Student: The target is the uncharacterized ferredoxin-like protein YdhX from Escherichia coli O157:H7.

Target sequence: NTRQEKEVRYAMIHDESRCNGCNICARACRKTNHAPAQGSRLSIAHIPVTDNDNETQYHFFRQSCQHCEDAPCIDVCPTGASWRDEQGIVRVEKSQCIGCSYCIGACPYQVRYLNPVTKVADKCDFCAESRLAKGFPPICVSACPEHALIFGREDSPEIQAWLQDNKYYQYQLPGAGKPHLYRRFGQHLIKKENV

Starting minibinder: MTIDDLVKEYLEFIKKEVPIEEHVEFLKKNFEKVLKDNPKITKIEVLQIQSRKAFGILLAKGDEEAMEKLRQTSKDLLQELLIEEYKKKQ

Co-folded model of the target and the binder:
Amino acid sequence: NTRQEKEVRYAMIHDESRCNGCNICARACRKTNHAPAQGSRLSIAHIPVTDNDNETQYHFFRQSCQHCEDAPCIDVCPTGASWRDEQGIVRVEKSQCIGCSYCIGACPYQVRYLNPVTKVADKCDFCAESRLAKGFPPICVSACPEHALIFGREDSPEIQAWLQDNKYYQYQLPGAGKPHLYRRFGQHLIKKENV
Amino acid sequence: MTIDDLVKEYLEFIKKEVPIEEHVEFLKKNFEKVLKDNPKITKIEVLQIQSRKAFGILLAKGDEEAMEKLRQTSKDLLQELLIEEYKKKQ
């Protein structure tokens, strides 16, 4: 067997210490993946941590599909439309999705939505069709001006070196297996303007 | 209050034509009652269990409008609970 026939897992790293909350990644995702007016594959939560007279400290937290190893969205799908491909990406096969929304209710991260135009479930798929299949990284990675997003095979030298060289965390909620989004904790200080 | 009680009360509340912010406040207020009876469970766990149970009931009824209200409410409340958890750390 070749290495590609075994488990291939992609990883996304969000380096929160580089993220300034600009939302350019989210807007690029919407444009590239034709997001409807109501619905999003990716958002950046702006979490104020400390707030004093001169400044606010923010934690910018990426909200997107975690591509969980024990994915409840797959377990509840009645048609098999929600599935994991050979690259470890949790996918939605549009032709098999009946729009029942079971997966939306099952996701502990609440990062799936029902697309009202296509009538099927939608979420981050690492831009598998729109980008990866064409040799490009996910659009959010390419679009980030601060280079806060890193994407690659989890077993690649680049990803492994980053994980070895940096203190990171994962946000695993009950009911889902290991997430494939790694995060470097960071906060961003925004000074309040004087008038 | 049990989580099943909360689900039942929220499913009556969700019929109201009020902004999502009021849905969030309704759940926040009642989470404290649930935690009083279940001191080892977290607010995020209450949210997950409540939302899954409520969603299943709404799905069985085919109430797509209420399901979308629940989804948006759950997302907004999760963001608020992350803020609370963060403030407690530091």
């Amino acid at each position: 067997n070749t290495r590609q026939e075994k488990e291939v897992r992609y990883a996304m790293i969000h380096d929160e210490s580089r993220c300034n909350g600009c939302n350019i990644c989210a807007r690029a995702c919407r444009k590239t993946n034709h997001a409807p007016a109501q619905g999003s594959r990716l958002s950046i939560a702006h979490i104020p941590v400390t707030d004093n007279d001169n400044e606010t400290q923010y934690h910018f937290f990426r909200q997107s599909c975690q591509h969980c190893e024990d994915a409840p969205c797959i377990d509840v799908c009645p048609t098999g439309a929600s599935w994991r491909d050979e690259q470890g990406i949790v996918r939605v096969e549009k032709s098999q999705c009946i729009g029942c929304s079971y997966c939306i209710g099952a996701c502990p991260y609440q990062v799936r939505y029902l697309n009202p135009v296509t009538k099927v479930a939608d979420k981050c798929d690492f831009c598998a069709e729109s980008r990866l299949a064409k040799g490009f990284p996910p659009i959010c990675v390419s679009a980030c001006p601060e280079h806060a997003l890193i994407f690659g095979r989890e077993d690649s030298p680049e990803i492994q070196a980053w994980l070895q060289d940096n203190k990171y965390y994962q946000y695993q909620l009950p009911g889902a297996g290991k997430p494939h989004l790694y995060r470097r904790f960071g906060q961003h200080l925004i000074k309040k303007e004087n008038v | 209050m049990t989580i099943d009680d909360l689900v039942k009360e929220y499913l009556e509340f969700i019929k109201k034509e009020v902004p999502i912010e009021e849905h969030v406040e309704f759940l926040k207020k009642n989470f404290e009652k649930v935690l009083k009876d279940n001191p080892k469970i977290t607010k995020i766990e209450v949210l997950q269990i409540q939302s899954r149970k409520a969603f299943g009931i709404l799905l069985a009824k085919g109430d797509e409008e209420a399901m979308e209200k629940l989804r948006q409410t759950s997302k907004d409340l999760l963001q608020e609970l992350l803020i609370e958890e963060y403030k407690k750390k530091q």

All structures and binding effects here come from computation rather than measurement. What does phenylalanine in place of the binder's Ile83 do?

Tutor: The variant is predicted to bind just as poorly as the start. With either side chain at this helix 4 position, the binder has no reliable placement on the target.

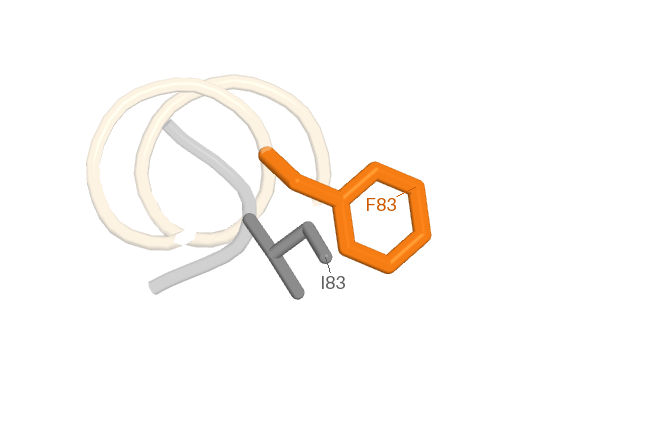
Phenylalanine in place of Ile83, with the old side chain gray and the new one orange; target residues, blue in close-ups, are too distant to appear. These views use one predicted model apiece and draw its polar contacts as dashes; the description keeps to bonds found in a majority of the models.

Student: What about phenylalanine in place of Ile44, with glutamine in place of both Phe55 and Tyr86?

Tutor: The modelled interaction stays equally weak. Helix 3 gains one aromatic ring and loses another, helix 4 loses one, and no convincing pose emerges.

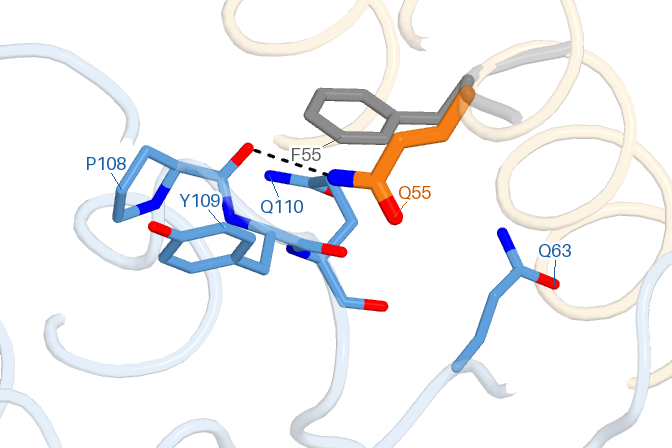
Glutamine in place of Phe55, with the target's Gln63, Pro108, Tyr109 and Gln110.

Student: And asparagine in place of Lys40, serine in place of Thr42 and glutamine in place of Lys53?

Tutor: Predicted binding is no better. These polar swaps in a loop and helix 3 remove positive charge, but where the binder sits remains uncertain.

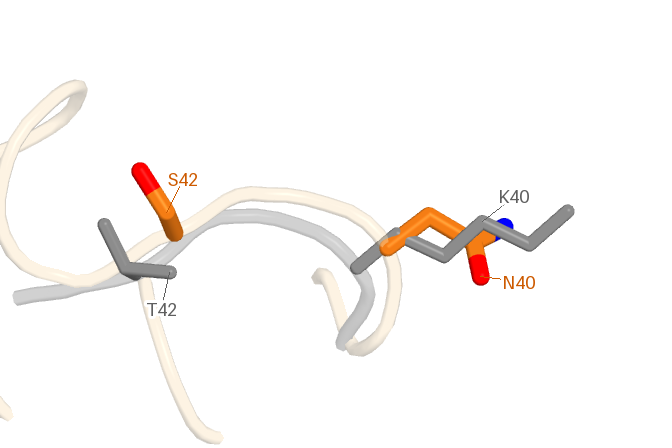
Asparagine in place of Lys40 and serine in place of Thr42, with no target residue near enough to draw.

Student: How does tyrosine in place of Leu78 fare with glycine in place of Ile83?

Tutor: This is expected to be an equally weak binder. Helix 4 gains a ring and a flexible residue, with no trustworthy pose from which to read contacts.

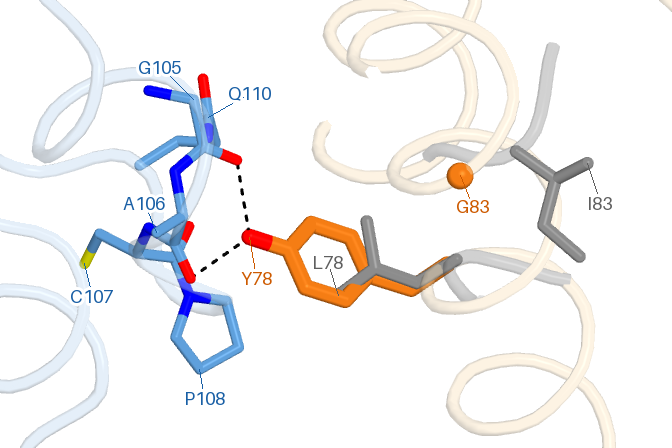
Tyrosine in place of Leu78 and glycine in place of Ile83, with the target's Gly105 to Pro108 and Gln110.

Student: Suppose asparagine in place of Arg52 accompanies phenylalanine in place of Ile83?

Tutor: Modelled binding remains just as poor. Removing a charge from helix 3 while enlarging a helix 4 side chain leaves the docking unresolved.

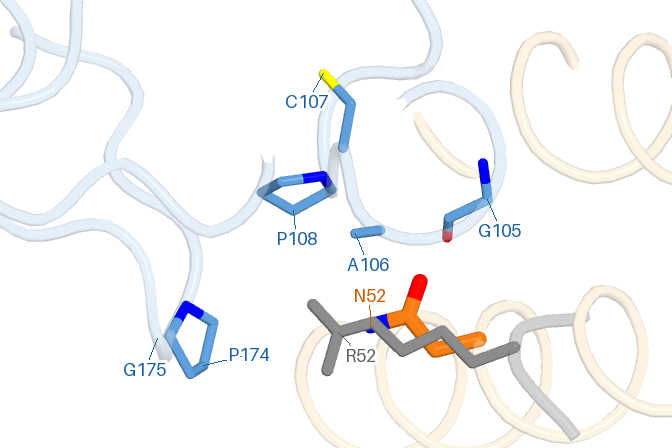
Asparagine in place of Arg52, with the target's Gly105 to Pro108, Pro174 and Gly175.

Student: What does glutamine in place of Asp76 do?

Tutor: It is predicted to bind no better. Neutralizing this helix 4 acid yields no definite pose, so the start remains the working design.

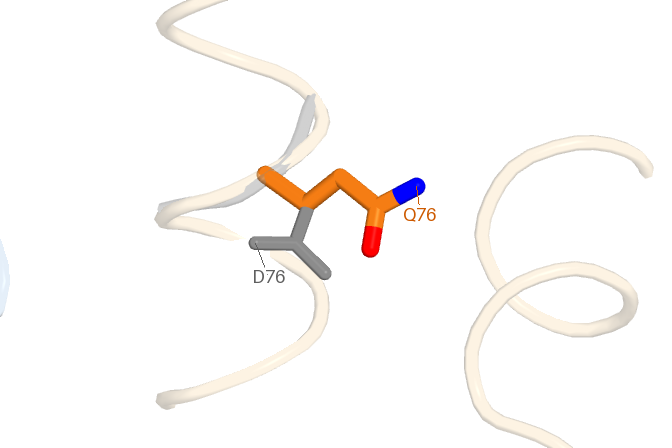
Glutamine in place of Asp76, with no target residue within drawing range.

Student: What about leucine in place of Gln48 and methionine in place of Leu82?

Tutor: This variant is predicted to bind better and becomes the working design. The binder now has a credible pose, with Leu48 on helix 3 against the target's Pro174 and Met82 on helix 4 against the target's Phe61 and Tyr171. Leucine plausibly suits the nonpolar proline ring, and flexible methionine can fit between aromatics, but their contributions cannot be separated here.

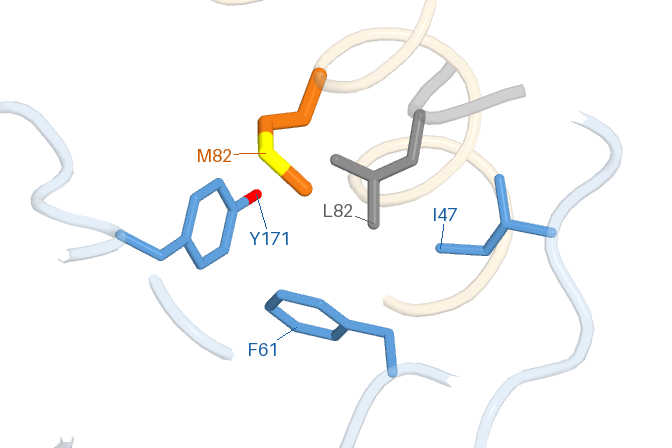
Methionine in place of Leu82, with the target's Ile47, Phe61 and Tyr171.

Student: From there, how about isoleucine in place of Leu59 and leucine in place of Arg71?

Tutor: The modelled interaction gets weaker, so neither is kept. In the working design, Leu59 on helix 3 rests on the target's Tyr102, while Arg71 on helix 4 lies against the target's Gln110 and hydrogen-bonds to its backbone. The variant has no dependable pose. Leucine's side chain cannot make that bond, though either mutation could be responsible.

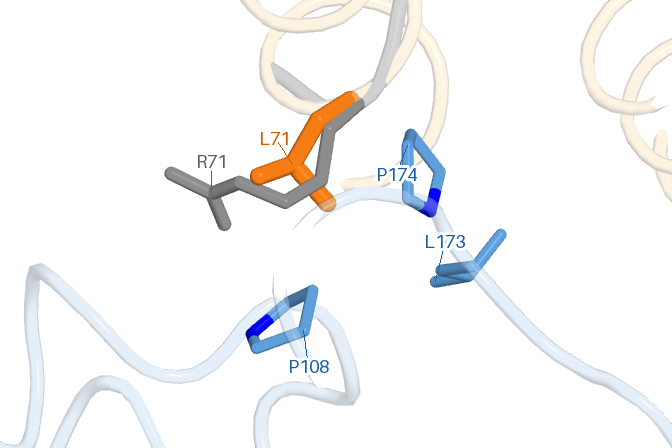
Leucine in place of Arg71, with the target's Pro108, Leu173 and Pro174.

Student: And leucine in place of Lys87?

Tutor: That is expected to be a far stronger binder, and it is carried forward. Near the end of helix 4, lysine only grazes the target's Val49, whereas leucine packs against the target's Phe185, probably a better match for this nonpolar patch. Elsewhere, the binder's Ile44, Arg71 and Ser74 gain contacts with the target's Tyr171, Tyr113 and Gln110 respectively, while Ile83 leaves the target's Ile47.

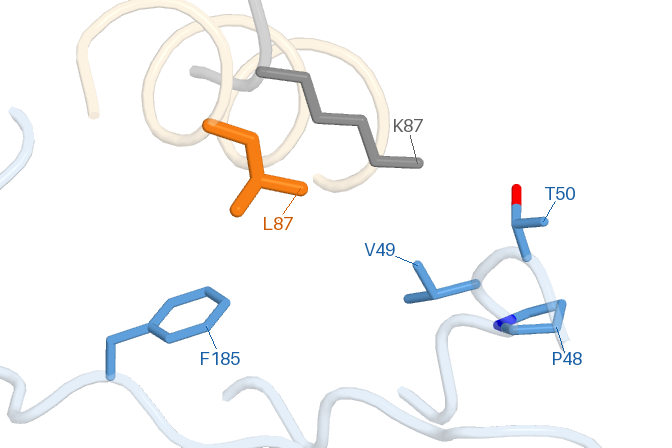
Leucine in place of Lys87, with the target's Pro48, Val49, Thr50 and Phe185.

Student: What happens with leucine in place of both Ile44 and Met82?

Tutor: The variant is predicted to bind worse and is set aside. Met82 reaches the target's Phe61, Tyr171 and Leu173; leucine keeps only Tyr171, though it adds a backbone hydrogen bond there. Binder position 44 shifts from the target's Tyr171 to Leu173. Reduced reach at 82 may explain the loss, but that mutation is not isolated.

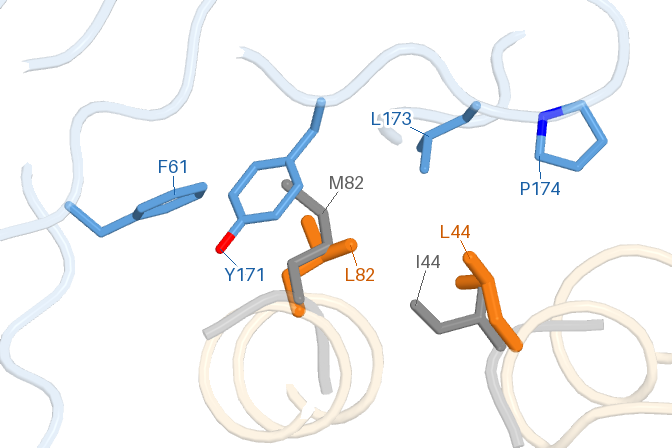
Leucine in place of Met82 and Ile44, with the target's Phe61, Tyr171, Leu173 and Pro174.

Student: How about serine in place of Lys75?

Tutor: Predicted binding is about the same, so lysine stays. From helix 4, it hydrogen-bonds to the target's Ser43 and Gln63 and lies against Gln63 and Gln110. Serine retains just a hydrogen bond to Gln63, suggesting that the long side chain is dispensable.

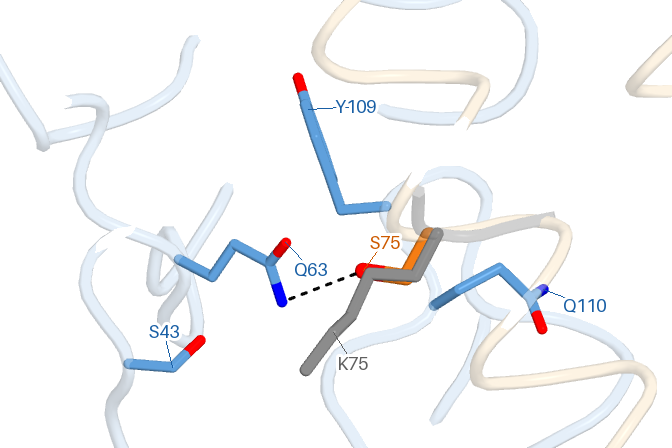
Serine in place of Lys75, with the target's Ser43, Gln63, Tyr109 and Gln110.

Student: And leucine in place of both Phe55 and Arg71?

Tutor: The modelled interaction gets much weaker, and the working design stands. Phe55 covers the target's Ser101, Ile104 and Gly105, while Arg71 touches the target's Ile104, Gln110 and Tyr113 and bonds to the Gln110 backbone. With the leucines, the binder cannot be placed reliably. Losing the flat ring, the hydrogen bond or both may be the cause.

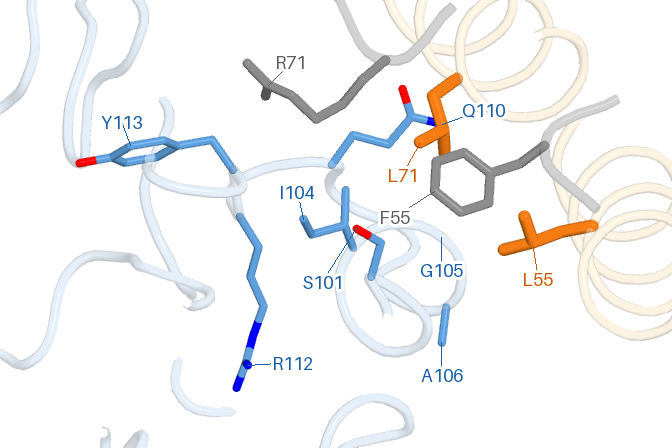
Leucine in place of Arg71 and Phe55, with target residues including Ser101, Ile104, Gly105, Gln110 and Tyr113.

Student: What does isoleucine in place of Met82 do?

Tutor: It is expected to make a weaker binder, so methionine stays. Isoleucine still meets the target's Phe61 and Tyr171 but misses Leu173, and contacts shift elsewhere. This single mutation suggests that the site prefers a long, unbranched chain, consistent with the leucine variants.

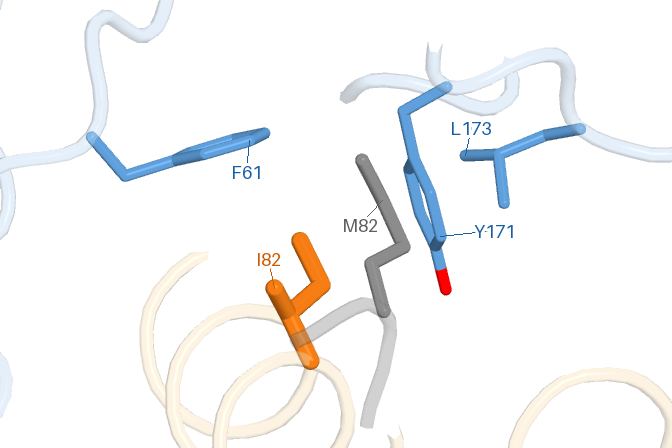
Isoleucine in place of Met82, with the target's Phe61, Tyr171 and Leu173.

Student: What about valine in place of Arg52 with tryptophan in place of Tyr86?

Tutor: This variant is predicted to bind far worse and is dropped. Arg52 only brushes the target's Gly105 and Ala106, whereas Tyr86 sits against the target's Tyr169 and Phe185. After the mutations, no clear pose remains. Tryptophan may be too bulky, or valine may unsettle helix 3.

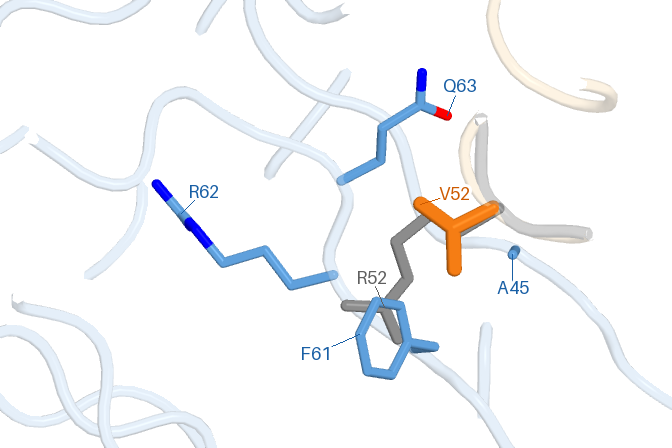
Valine in place of Arg52, with the target's Ala45, Phe61, Arg62 and Gln63.

Student: And arginine in place of Lys28, alanine in place of Gln79 and valine in place of Ile83?

Tutor: The modelled interaction gets much stronger, and all three enter the working design. On helix 4, Gln79 contacts the target's Ala45, Ile47 and Phe61 and hydrogen-bonds to Gln63, while alanine touches only Phe61. Val83 keeps isoleucine's contacts with the target's His59 and Phe61 and adds Ile47. Smaller side chains may let the helix settle closer, since the binder's Met82 and Tyr86 gain backbone hydrogen bonds to the target's Tyr171, although the binder's Glu85 loses its bond there. Position 28, on helix 2, makes no lasting target contact either way.

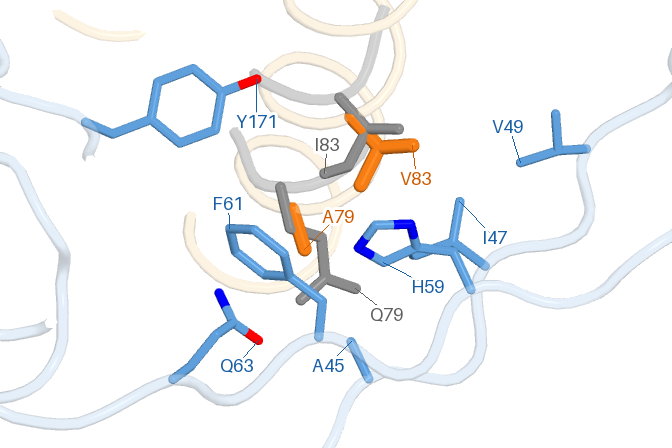
Alanine in place of Gln79 and valine in place of Ile83, with target residues including Ala45, Ile47, His59, Phe61 and Gln63.

Student: How about leucine in place of Val34 and isoleucine in place of Val83?

Tutor: Expected binding hardly changes, and neither is adopted. Position 34 on helix 2 has no persistent target contact, and both residues at 83 touch the target's Ile47, His59 and Phe61. This hints that Ala79 matters more than Val83 in the preceding gain.

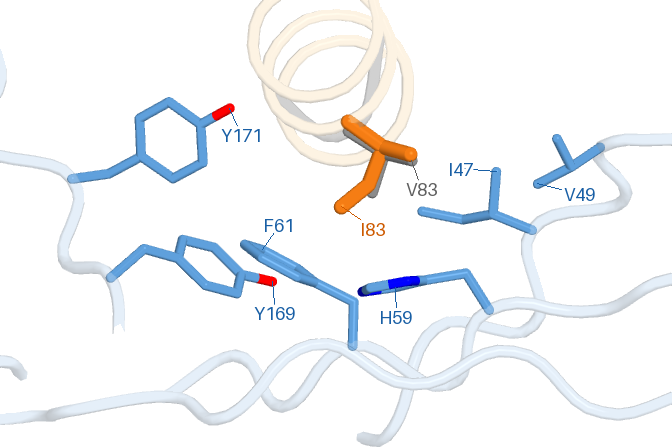
Isoleucine in place of Val83, with target residues including Ile47, His59 and Phe61.

Student: What does serine in place of Lys75 do in this working design?

Tutor: Again it is predicted to bind about as well, and lysine is retained. Serine loses the bond to the target's Ser43 but hydrogen-bonds to Gln63 and the Gln110 backbone, which may compensate.

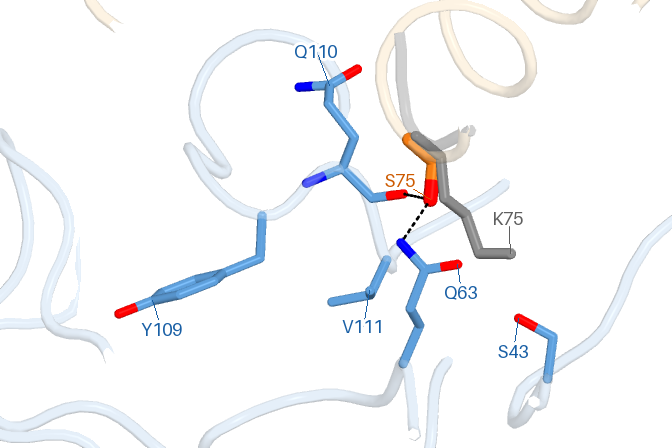
Serine in place of Lys75, with the target's Ser43, Gln63 and Tyr109 to Val111.

Student: And isoleucine in place of Ala79, leucine in place of Met82 and lysine in place of Val83?

Tutor: A weaker binder is expected, so none is kept. Ile79 touches more than alanine does, adding the target's Ala45, Ile47 and Gln63. However, Leu82 loses the target's Tyr109 and the backbone bond to Tyr171, and Lys83 leaves the target's His59 and Phe61. Extra bulk, branching or charge could each disturb this largely nonpolar face.

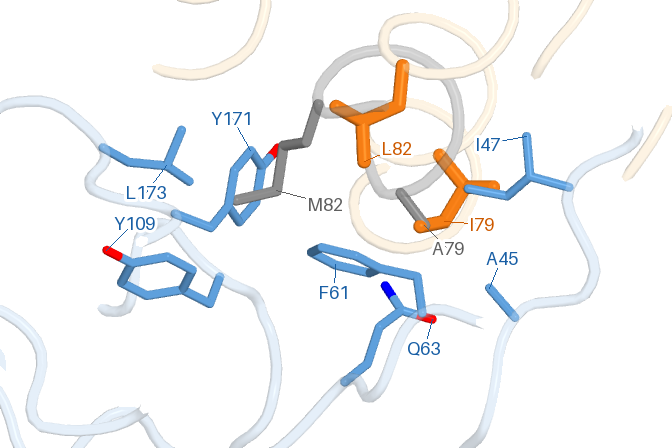
Leucine in place of Met82 and isoleucine in place of Ala79, with target residues including Ile47, Phe61, Tyr109 and Tyr171.

Student: What about asparagine in place of Arg52, glutamine in place of Phe55 and isoleucine in place of Leu87?

Tutor: The variant is predicted to bind worse, leaving the working design unchanged. Asn52 loses arginine's faint contact. Gln55 keeps the target's Gly105 and hydrogen-bonds to Gln110 but gives up Ser101 and Ile104. Ile87 holds the target's Phe185 but loses Val49. Thinner packing is a likely cause, though no single mutation can be blamed.

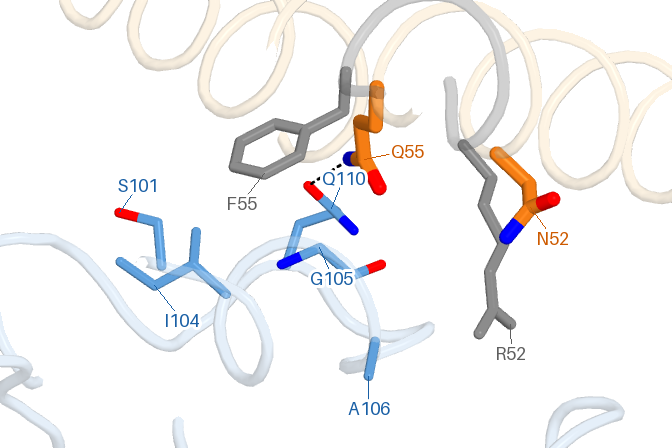
Glutamine in place of Phe55 and asparagine in place of Arg52, with the target's Ser101, Ile104 to Ala106 and Gln110.

Student: Which design comes out best overall?

Tutor: The one carrying Arg28, Leu48, Ala79, Met82, Val83 and Leu87. It is predicted to bind far better than the start, with a confidently modelled interface.

Its sequence: MTIDDLVKEYLEFIKKEVPIEEHVEFLRKNFEKVLKDNPKITKIEVLLIQSRKAFGILLAKGDEEAMEKLRQTSKDLLAELMVEEYLKKQ

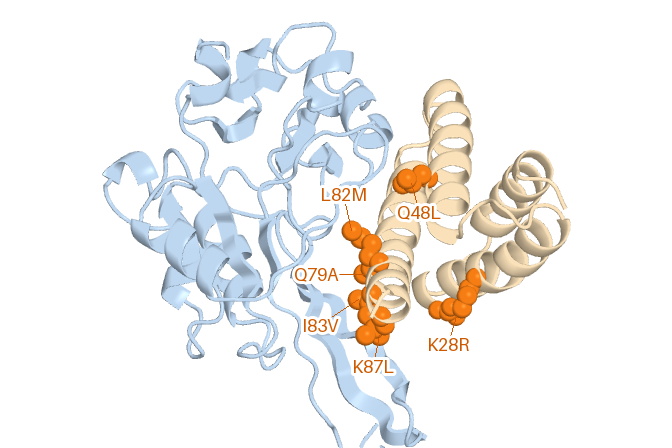
The whole final complex, with the target pale blue, the binder pale orange and side chains that differ from the start as orange spheres.

Student: So what does this target want from a binder?

Tutor: The predictions favor a mostly nonpolar helix 4 laid across the target's strands and neighboring loops. The clearest preferences are leucine at 87, against the target's Val49 and Phe185, and flexible methionine at 82, among the target's Phe61, Tyr109 and Tyr171. Small alanine appears to suit 79, and valine or isoleucine fits 83. Leu78 meets the target's Tyr109 and Leu173, and Tyr86 meets the target's Tyr169 and Phe185. At the polar end, Arg71 bonds to the backbone of the target's Gln110, while binder position 75 accepts lysine or serine.

On helix 3, the favored design puts Leu48 on the target's Pro108 and Pro174, Phe55 over the target's Ile104 and Gly105, and Leu59 on the target's Tyr102.

The predictions argue against lysine at 87 and branched side chains at 82. Less certainly, because those mutations come in combinations, they also discourage bulk at 79, charge at 83, and replacing Phe55, Arg71 or Tyr86.